Biochemist: The target is the phosphoribosylformylglycinamidine synthase subunit PurS from Euryarchaeota archaeon RBG_16_68_12: MGHGPFESLKYAVGIRGPGEVVRARVEIHLKKGVADPEGDNVLKALKLLGFQSVSAVRSIKVFEIDIGERSRAGAQTAVEEMCRKLLANPVIHDYRIRVESPKAPPRVRKRSARR

The starting antibody Fv, numbered sequentially along each chain, is: VH: EVQLQESGPSLVKPSQTLSLTCSVTGDSITNNFWSWIRKFPGNKLEYMGYIDQDGITTYHPSLKSRISITRDTSKNQHYLQLSSVTTEDTATYYCANTNKGYWGEGTLVTVSA VL: DIVLTQSPATLSVTPGDSVSLSCRASQSVTKNLHWYQQKSHESPRLLIKYASTLQSGIPSRFSGSGSGTDFTLSINSVETEDFGMYFCQQDYEDPLTFGGGTKLEIK

The predicted pose of the binder on its target:
């Protein structure tokens, strides 16, 4: 049930803590034809351990990013930019971004305060 | 290379429902956010709303009683419906992915008796 | 709703001039402010994302600056192909909104 107690103040109804974030998950995939030494080494090791029917292993890097955006569309735009500037190399990578959808809050009683 | 194409009628009578289709090729519509935007005579743009990767929609409040954005992931299409149109809804309608800057060509829809 | 106010409404210039277009937000949008160009009979073209990031294929004479409420699109040495409408757009807060536009036209 995790909700923290809220200071009891008259207008406190409805106040939520600062720093509420949107979570985005970014998967960085190697493009087809790009060498994947980590995947290749894992494949070799699996075959040595007796998993002879494995035909391929592909490594994927995943980043989970917490962002203080107020719009999920804005968060998507910001993470797209992060991928272009830092997280991915467009020559060798493809990436997929998933901004988490709003979920029903875990039954935290109204944050006190009045909206 | 992602491509977007709007389709639908160019003329709609007042009080009818405007229905448009956006066909997307080159990416799955479940991988990103997809939007409808319209441009009025006089060069004013309105962001009508968007649908996220999970099919959850967000609409401009002025349209919320009349707008529906839906999708069919098996056809890789998303749709705009705007009910109870008036001549004030005459505009060029675009589908877009504004996160990546992909836009359809736009389709002019005229609302006229 | 966050209102984006663009000024001037119309800017008449001679090719080769350098210009600045203003976008002011009614409240802070941090850097969630994007710039579009739209020429007659064309779809909008994204120029600048996230206040200052020049998009691929956009000439380097375009640049963007600002954060919070005050943003500027600059064009150094306007070319004839640059005439048209320019819009700012915010995605900091729903509903997403556009500015009213600046028309860049030949003097």
């Amino acid at each position: 049930m995790g909700h923290g107690p809220f200071e009891s103040l008259k207008y406190a109804v409805g106040i939520r803590g600062p720093g509420e974030v949107v979570r985005a998950r970014v998967e960085i995939h190697l493009k087809k034809g790009v060498a994947d030494p980590e995947g290749d080494n894992v494949l070799k090791a699996l075959k040595l351990l007796g998993f002879q029917s494995v035909s391929a292993v592909r490594s994927i890097k995943v980043f989970e990013i917490d962002i203080g955006e107020r719009s999920r569309a804005g968060a998507q735009t910001a993470v797209e930019e992060m991928c272009r500037k830092l997280l991915a190399n467009p020559v060798i990578h493809d990436y997929r971004i998933r901004v988490e959808s709003p979920k029903a809050p875990p039954r935290v009683r109204k944050r006190s305060a009045r909206r | 290379e992602v491509q977007l194409q709007e389709s639908g009628p160019s003329l709609v009578k007042p009080s009818q429902t405007l229905s448009l289709t956006c066909s997307v090729t080159g990416d799955s519509i479940t991988n990103n956010f997809w939007s409808w935007i319209r441009k009025f005579p006089g060069n004013k743009l309105e962001y009508m709303g968007y649908i996220d990767q999970d099919g959850i929609t967000t609409y401009h409040p002025s349209l919320k009683s009349r707008i529906s954005i839906t999708r069919d992931t098996s056809k890789n299409q998303h749709y705009l419906q705007l009910s109870s149109v008036t001549t004030e809804d005459t505009a060029t309608y675009y589908c877009a992915n504004t996160n990546k800057g992909y836009w359809g060509e736009g389709t002019l829809v005229t609302v006229s008796a | 709703d966050i209102v984006l106010t663009q000024s001037p409404a119309t800017l008449s210039v001679t090719p080769g001039d350098s210009v600045s277009l203003s976008c002011r937000a009614s409240q802070s949008v941090t850097k969630n402010l994007h710039w579009y160009q739209q020429k007659s009979h064309e779809s909008p073209r994204l120029l600048i994302k996230y206040a200052s990031t020049l998009q691929s294929g956009i000439p380097s004479r375009f640049s963007g600056s600002g954060s919070g409420t005050d943003f500027t699109l600059s064009i150094n040495s306007v070319e004839t192909e640059d005439f048209g409408m320019y819009f700012c757009q915010q995605d900091y807060e729903d509903p997403l909104t556009f500015g009213g536009g600046t028309k860049l036209e030949i003097k």

Structural biologist: Every structure and binding effect here is computed, and none is measured.

Biochemist: What happens with VH F33E + VH K100I? VH F33 rests against the target's R72, A73, Q76 and V99, while VH K100 forms a salt bridge with its E80.

Structural biologist: That mutant comes out far behind the start in the prediction and cannot be placed reliably. Losing the ring, the charge pair or both could be responsible.

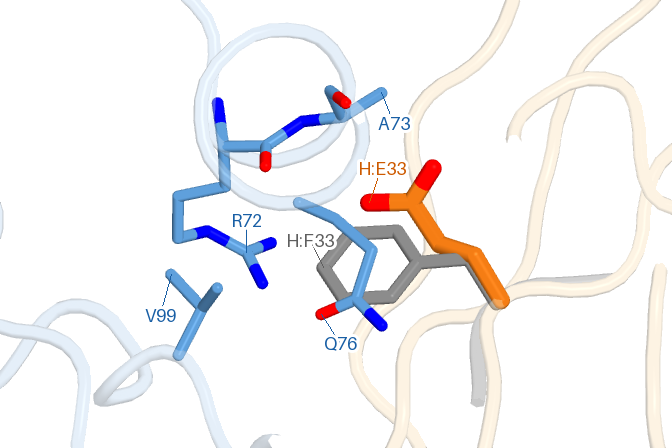
VH F33E near target R72, A73, Q76 and V99, with the old side chain gray, the new one orange and target residues blue. Each close-up shows one of several predicted models, with close polar atoms joined by dashes; the text counts only contacts that most of the models share.

Biochemist: And VH F33T + VL L54K? The same ring goes, along with a leucine that has no steady target contact.

Structural biologist: It falls behind in the prediction, again without a trustworthy pose. Threonine is probably too small to cover the ring's patch, though the lysine may contribute.

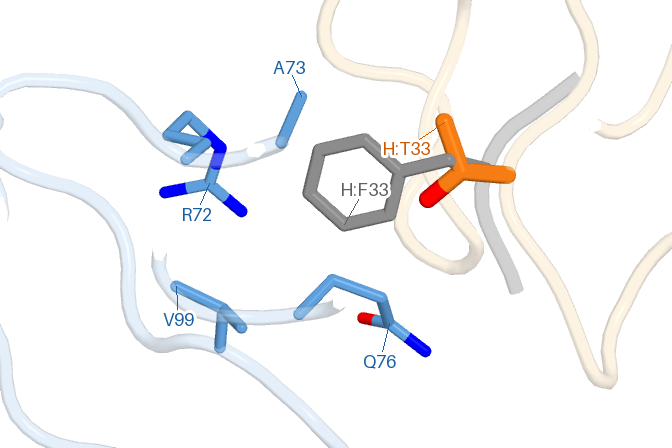
VH F33T with target R72, A73, Q76 and V99.

Biochemist: What about VH D54N + VH T58S? The aspartate pairs with target R98 and hydrogen-bonds to S101; the threonine grazes R72.

Structural biologist: The prediction puts it about level with the start. VH N54 hydrogen-bonds to target R98 and the V99 backbone, perhaps compensating for the salt bridge. VH S58 makes no lasting contact.

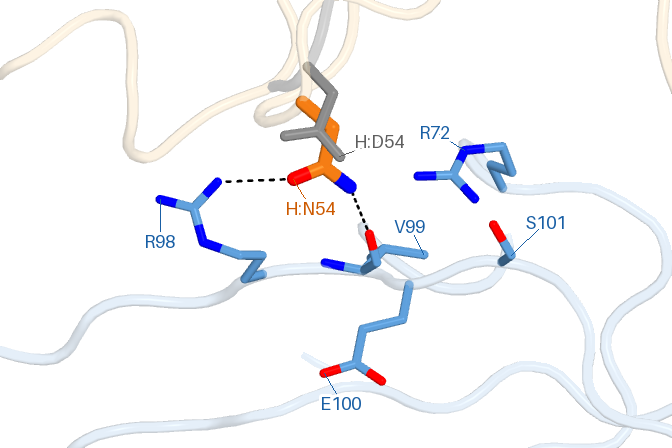
VH D54N with target R72, R98, V99, E100 and S101.

Biochemist: How does VL D94S fare? That aspartate touches and hydrogen-bonds to target S71.

Structural biologist: It comes out behind in the prediction. The pose is uncertain, but serine may be too short to keep that contact.

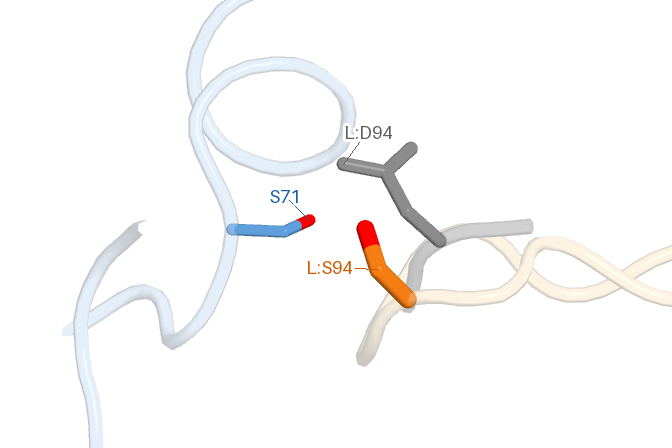
VL D94S beside target S71.

Biochemist: And VL S56P + VL L96F? The serine has no steady contact, and the leucine brushes target S71 and A73.

Structural biologist: The prediction leaves this mutant far behind, with no dependable placement. Phenylalanine might crowd the interface, or proline might distort its loop.

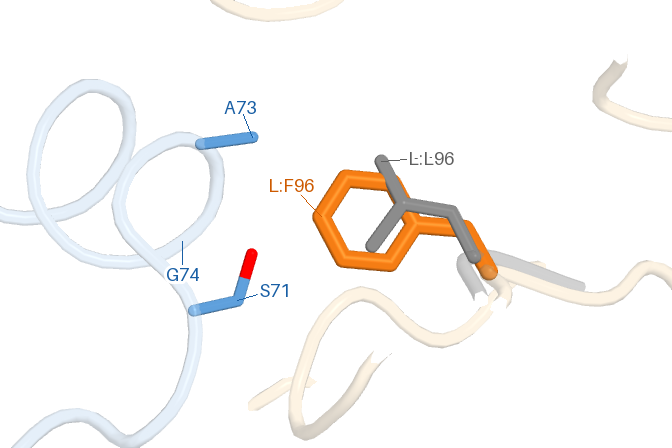
VL L96F overlaid on the earlier pose, with target S71, A73 and G74.

Biochemist: What of VH Y50F + VL Y92F? VH Y50 hydrogen-bonds to target S71 and touches A73. VL Y92 lies against R70 and bonds to S71 backbone to backbone.

Structural biologist: Removing both hydroxyls puts it behind in the prediction, and its pose is unreliable. I suspect VH Y50F, since phenylalanine could keep the backbone bond in VL, but the effects aren't separated.

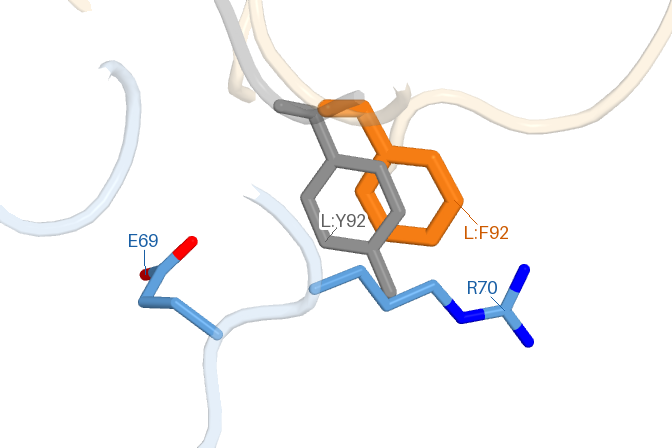
VL Y92F with target E69 and R70.

Biochemist: Does VL L54V matter, given that the leucine stays off the target?

Structural biologist: It comes out about even in the prediction. Valine stays off it too, so the starting sequence remains the best design so far.

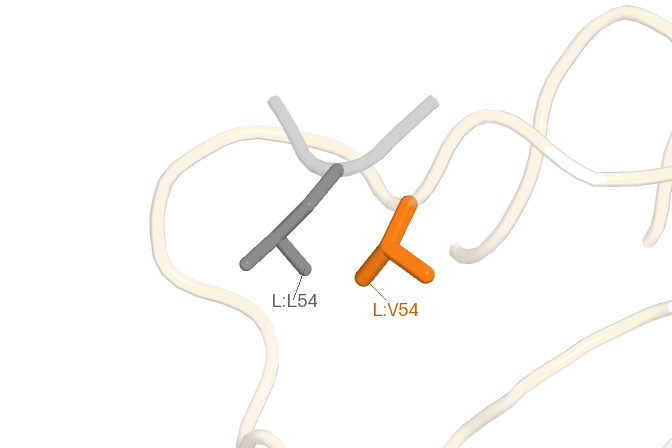
VL L54V, with no target residue near enough to draw.

Biochemist: What about VH I56L? The isoleucine only skims target R72 and S101.

Structural biologist: This one comes out ahead in the prediction and becomes the best design so far. Leucine settles against target R72. Branching farther from the backbone may help it meet the hydrocarbon stretch of that arginine.

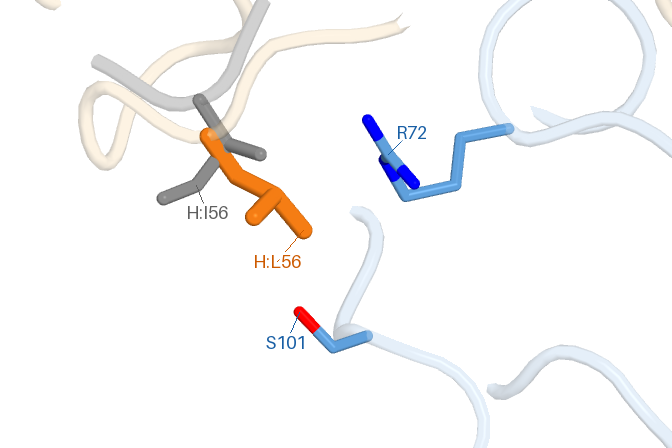
VH I56L with target R72 and S101.

Biochemist: On that background, how about VL N32D + VL E93I? The asparagine bonds to the target's G74 backbone, and the glutamate forms a salt bridge with R70.

Structural biologist: In the prediction it ties, roughly, with the best design so far. VL D32 takes over the bridge to target R70, while VL I93 just grazes S71. Moving the charge may balance out; neither replacement is kept.

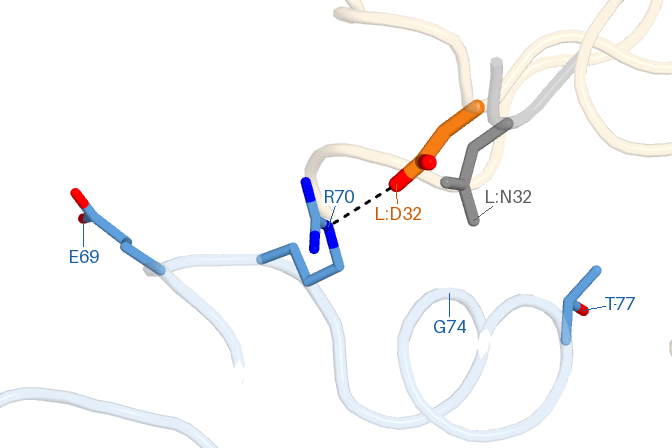
VL N32D with target E69, R70, G74 and T77.

Biochemist: And VH L56Y + VL D94S, where the leucine leans on target R72 and the aspartate on S71?

Structural biologist: The pair comes out behind in the prediction. The tyrosine lies against target S101 instead of R72, and the serine scarcely reaches S71. VL D94S was unfavorable alone, so the tyrosine's share is unclear.

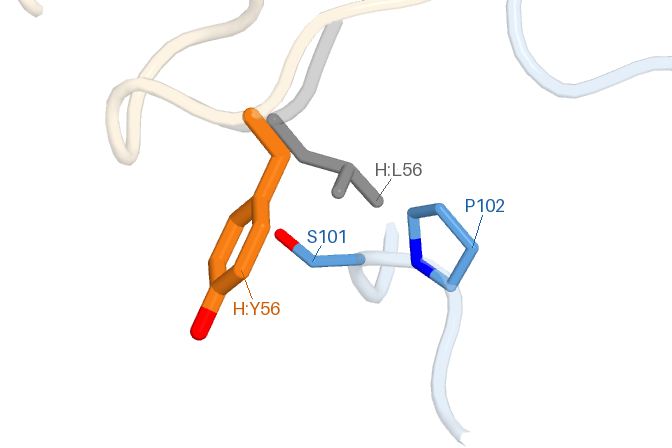
VH L56Y with target S101 and P102.

Biochemist: What does VH N99H + VL T30L do? The asparagine touches target Q76 and hydrogen-bonds to T77 and the A73 backbone. The threonine brushes E69.

Structural biologist: It moves ahead in the prediction, and both replacements carry forward. The histidine fits against target A73, Q76 and T77, still bonding to T77, while the leucine rests on E69. Broader packing plausibly helps. Target E80 also switches its salt bridge from VH K100 to VL K49.

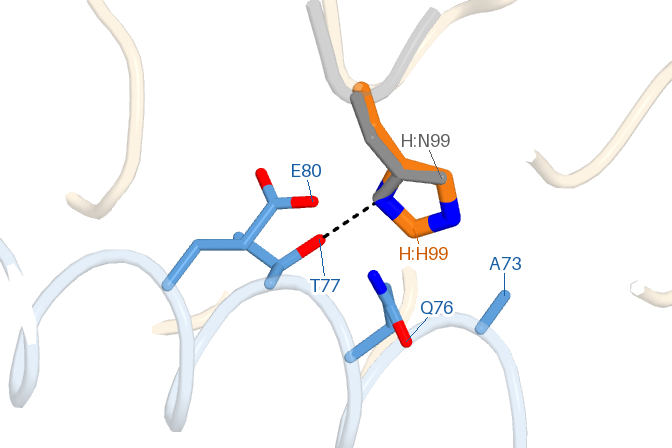
VH N99H with target A73, Q76, T77 and E80.

Biochemist: How about VH L56I + VH T58A? Both old residues now hydrogen-bond to target R72, the leucine through its backbone.

Structural biologist: The prediction has it about level with the best design so far, which stands. Isoleucine lies against target R72, and alanine loses contact. Leucine's earlier advantage may therefore depend on its surroundings.

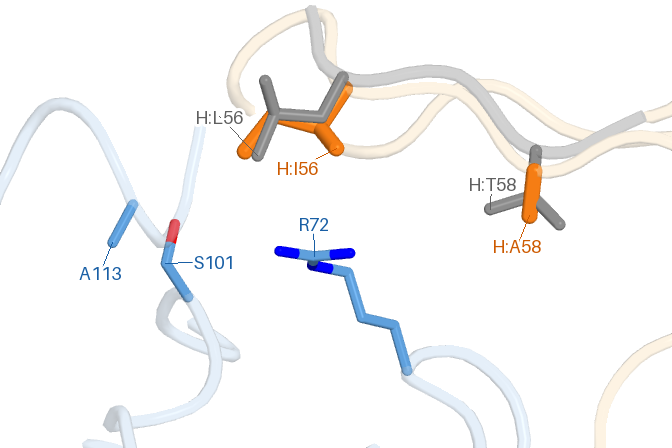
VH L56I + VH T58A near target R72 and S101.

Biochemist: And VH D54N + VL E93A? The old residues form salt bridges with target R98 and R70, respectively.

Structural biologist: This mutant comes out ahead in the prediction and is the new best design so far. VH N54 again bonds to target R98 and the V99 backbone, while VL A93 lightly touches R70 and S71. VH F33 gains contact with V99, and VH Q53 a backbone bond to R98. A closer fit may outweigh the bridges, but VH D54N was level in another pairing, and neither replacement earns the credit alone.

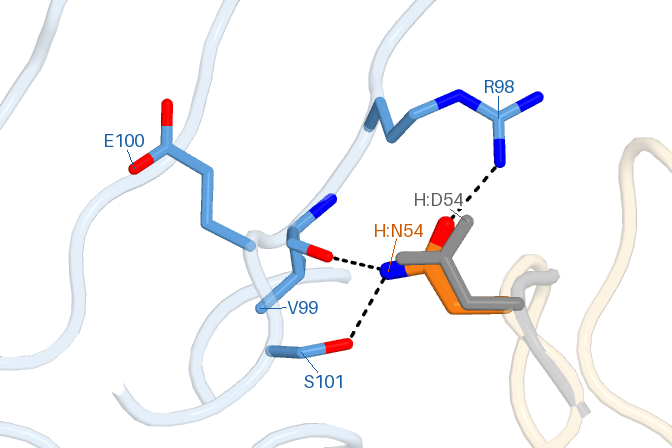
VH D54N with target R98, V99, E100 and S101.

Biochemist: What happens with VH F33V + VL Y92D? The phenylalanine covers target R72, A73, Q76 and V99. The tyrosine lies along E69 and R70, with backbone bonds to R70 and S71.

Structural biologist: It lands far behind in the prediction. Valine keeps only target Q76. Aspartate pairs with R70 but sits near the like-charged E69. Lost ring packing and charge repulsion are both plausible causes.

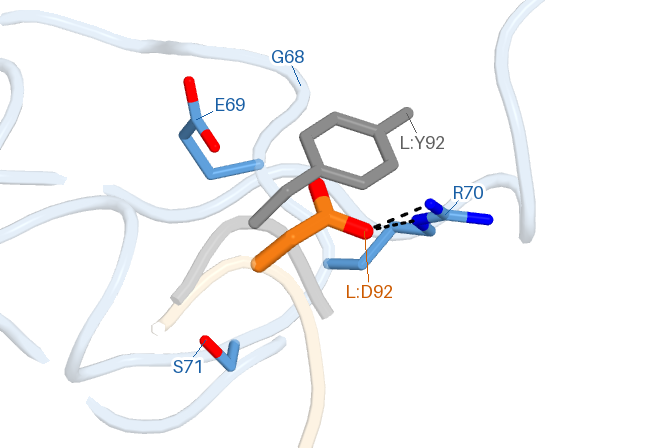
VL Y92D with target G68, E69, R70 and S71.

Biochemist: And VH N32Q + VL Y92F? The asparagine has no steady contact, and the tyrosine is the one along target E69 to S71.

Structural biologist: It comes out essentially level in the prediction and isn't kept. Glutamine stays off the target, and phenylalanine preserves the tyrosine's contacts. That hydroxyl seems dispensable, strengthening my earlier suspicion of VH Y50F.

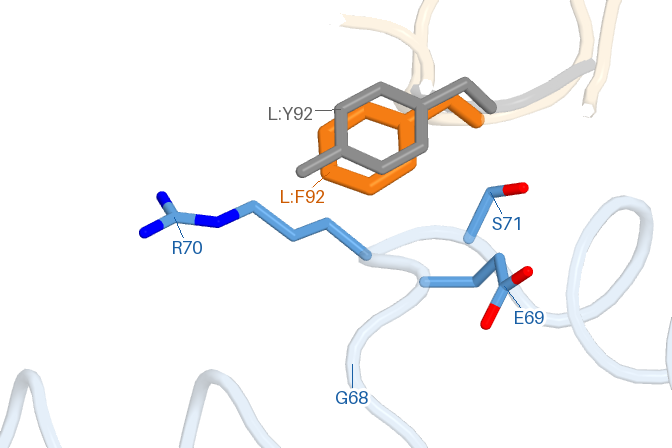
VL Y92F with target G68, E69, R70 and S71.

Biochemist: What about reverting with VL L30T? The leucine now only grazes target E69.

Structural biologist: The reversion comes out behind in the prediction. Threonine also grazes target E69, but VL N32 stops resting against that residue. Leucine may help indirectly by positioning its loop; its own contact explains little.

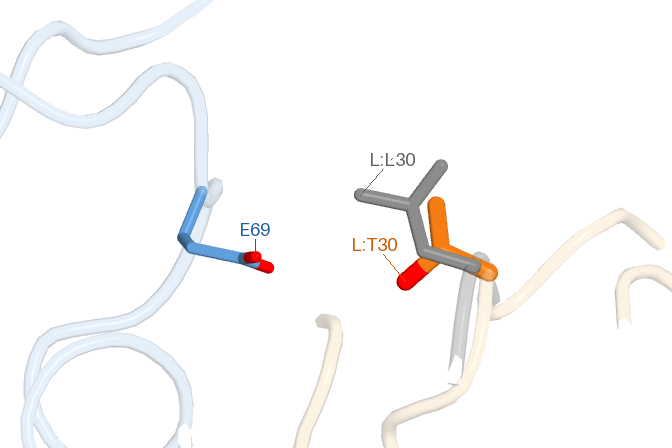
VL L30T beside target E69.

Biochemist: Which design is best overall?

Structural biologist: The one carrying VH D54N + VH I56L + VH N99H + VL T30L + VL E93A. It comes out far ahead of the start in the prediction, with a moderately confident interface: VH: EVQLQESGPSLVKPSQTLSLTCSVTGDSITNNFWSWIRKFPGNKLEYMGYIDQNGLTTYHPSLKSRISITRDTSKNQHYLQLSSVTTEDTATYYCANTHKGYWGEGTLVTVSA VL: DIVLTQSPATLSVTPGDSVSLSCRASQSVLKNLHWYQQKSHESPRLLIKYASTLQSGIPSRFSGSGSGTDFTLSINSVETEDFGMYFCQQDYADPLTFGGGTKLEIK

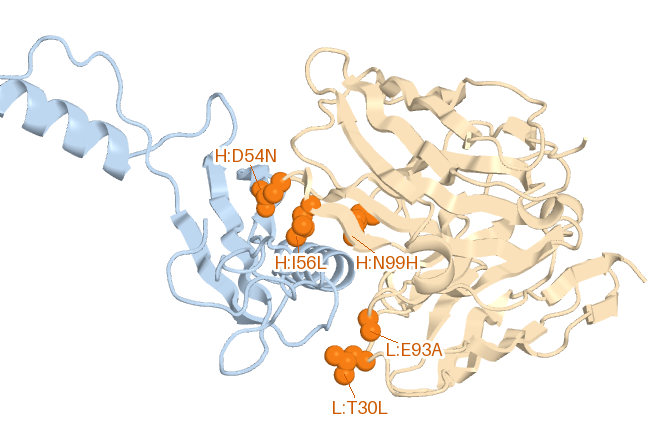
The final complex, target pale blue and binder pale orange, with side chains that differ from the start as orange spheres.

Biochemist: So what does this target want from a binder?

Structural biologist: The predictions favor close packing along the target's helix from R72 to R84. That means rings at VH F33, over target R72, A73, Q76 and V99, and at VH Y50, probably with its hydroxyl. VH H99 supplies packing and hydrogen bonds around target A73 and T77, with VL D91 and VL Y50 alongside. VH D52 and VL K49 provide opposite charges for target R72 and E80.

At the target's R98 and V99, neutral hydrogen bonders such as VH Q53 and VH N54 serve well, while an aliphatic residue at VH 56 suits R72. The target's E69 to S71 loop favors an aromatic ring at VL 92, aspartate at VL 94 and leucine at VL 30. Salt bridges from VH 54 and VL 93 appear expendable.

Avoid serine at VL 94 and a return to threonine at VL 30. On the weaker evidence of paired replacements, also avoid small or charged residues at VH 33, aspartate at VL 92, and VL S56P + VL L96F.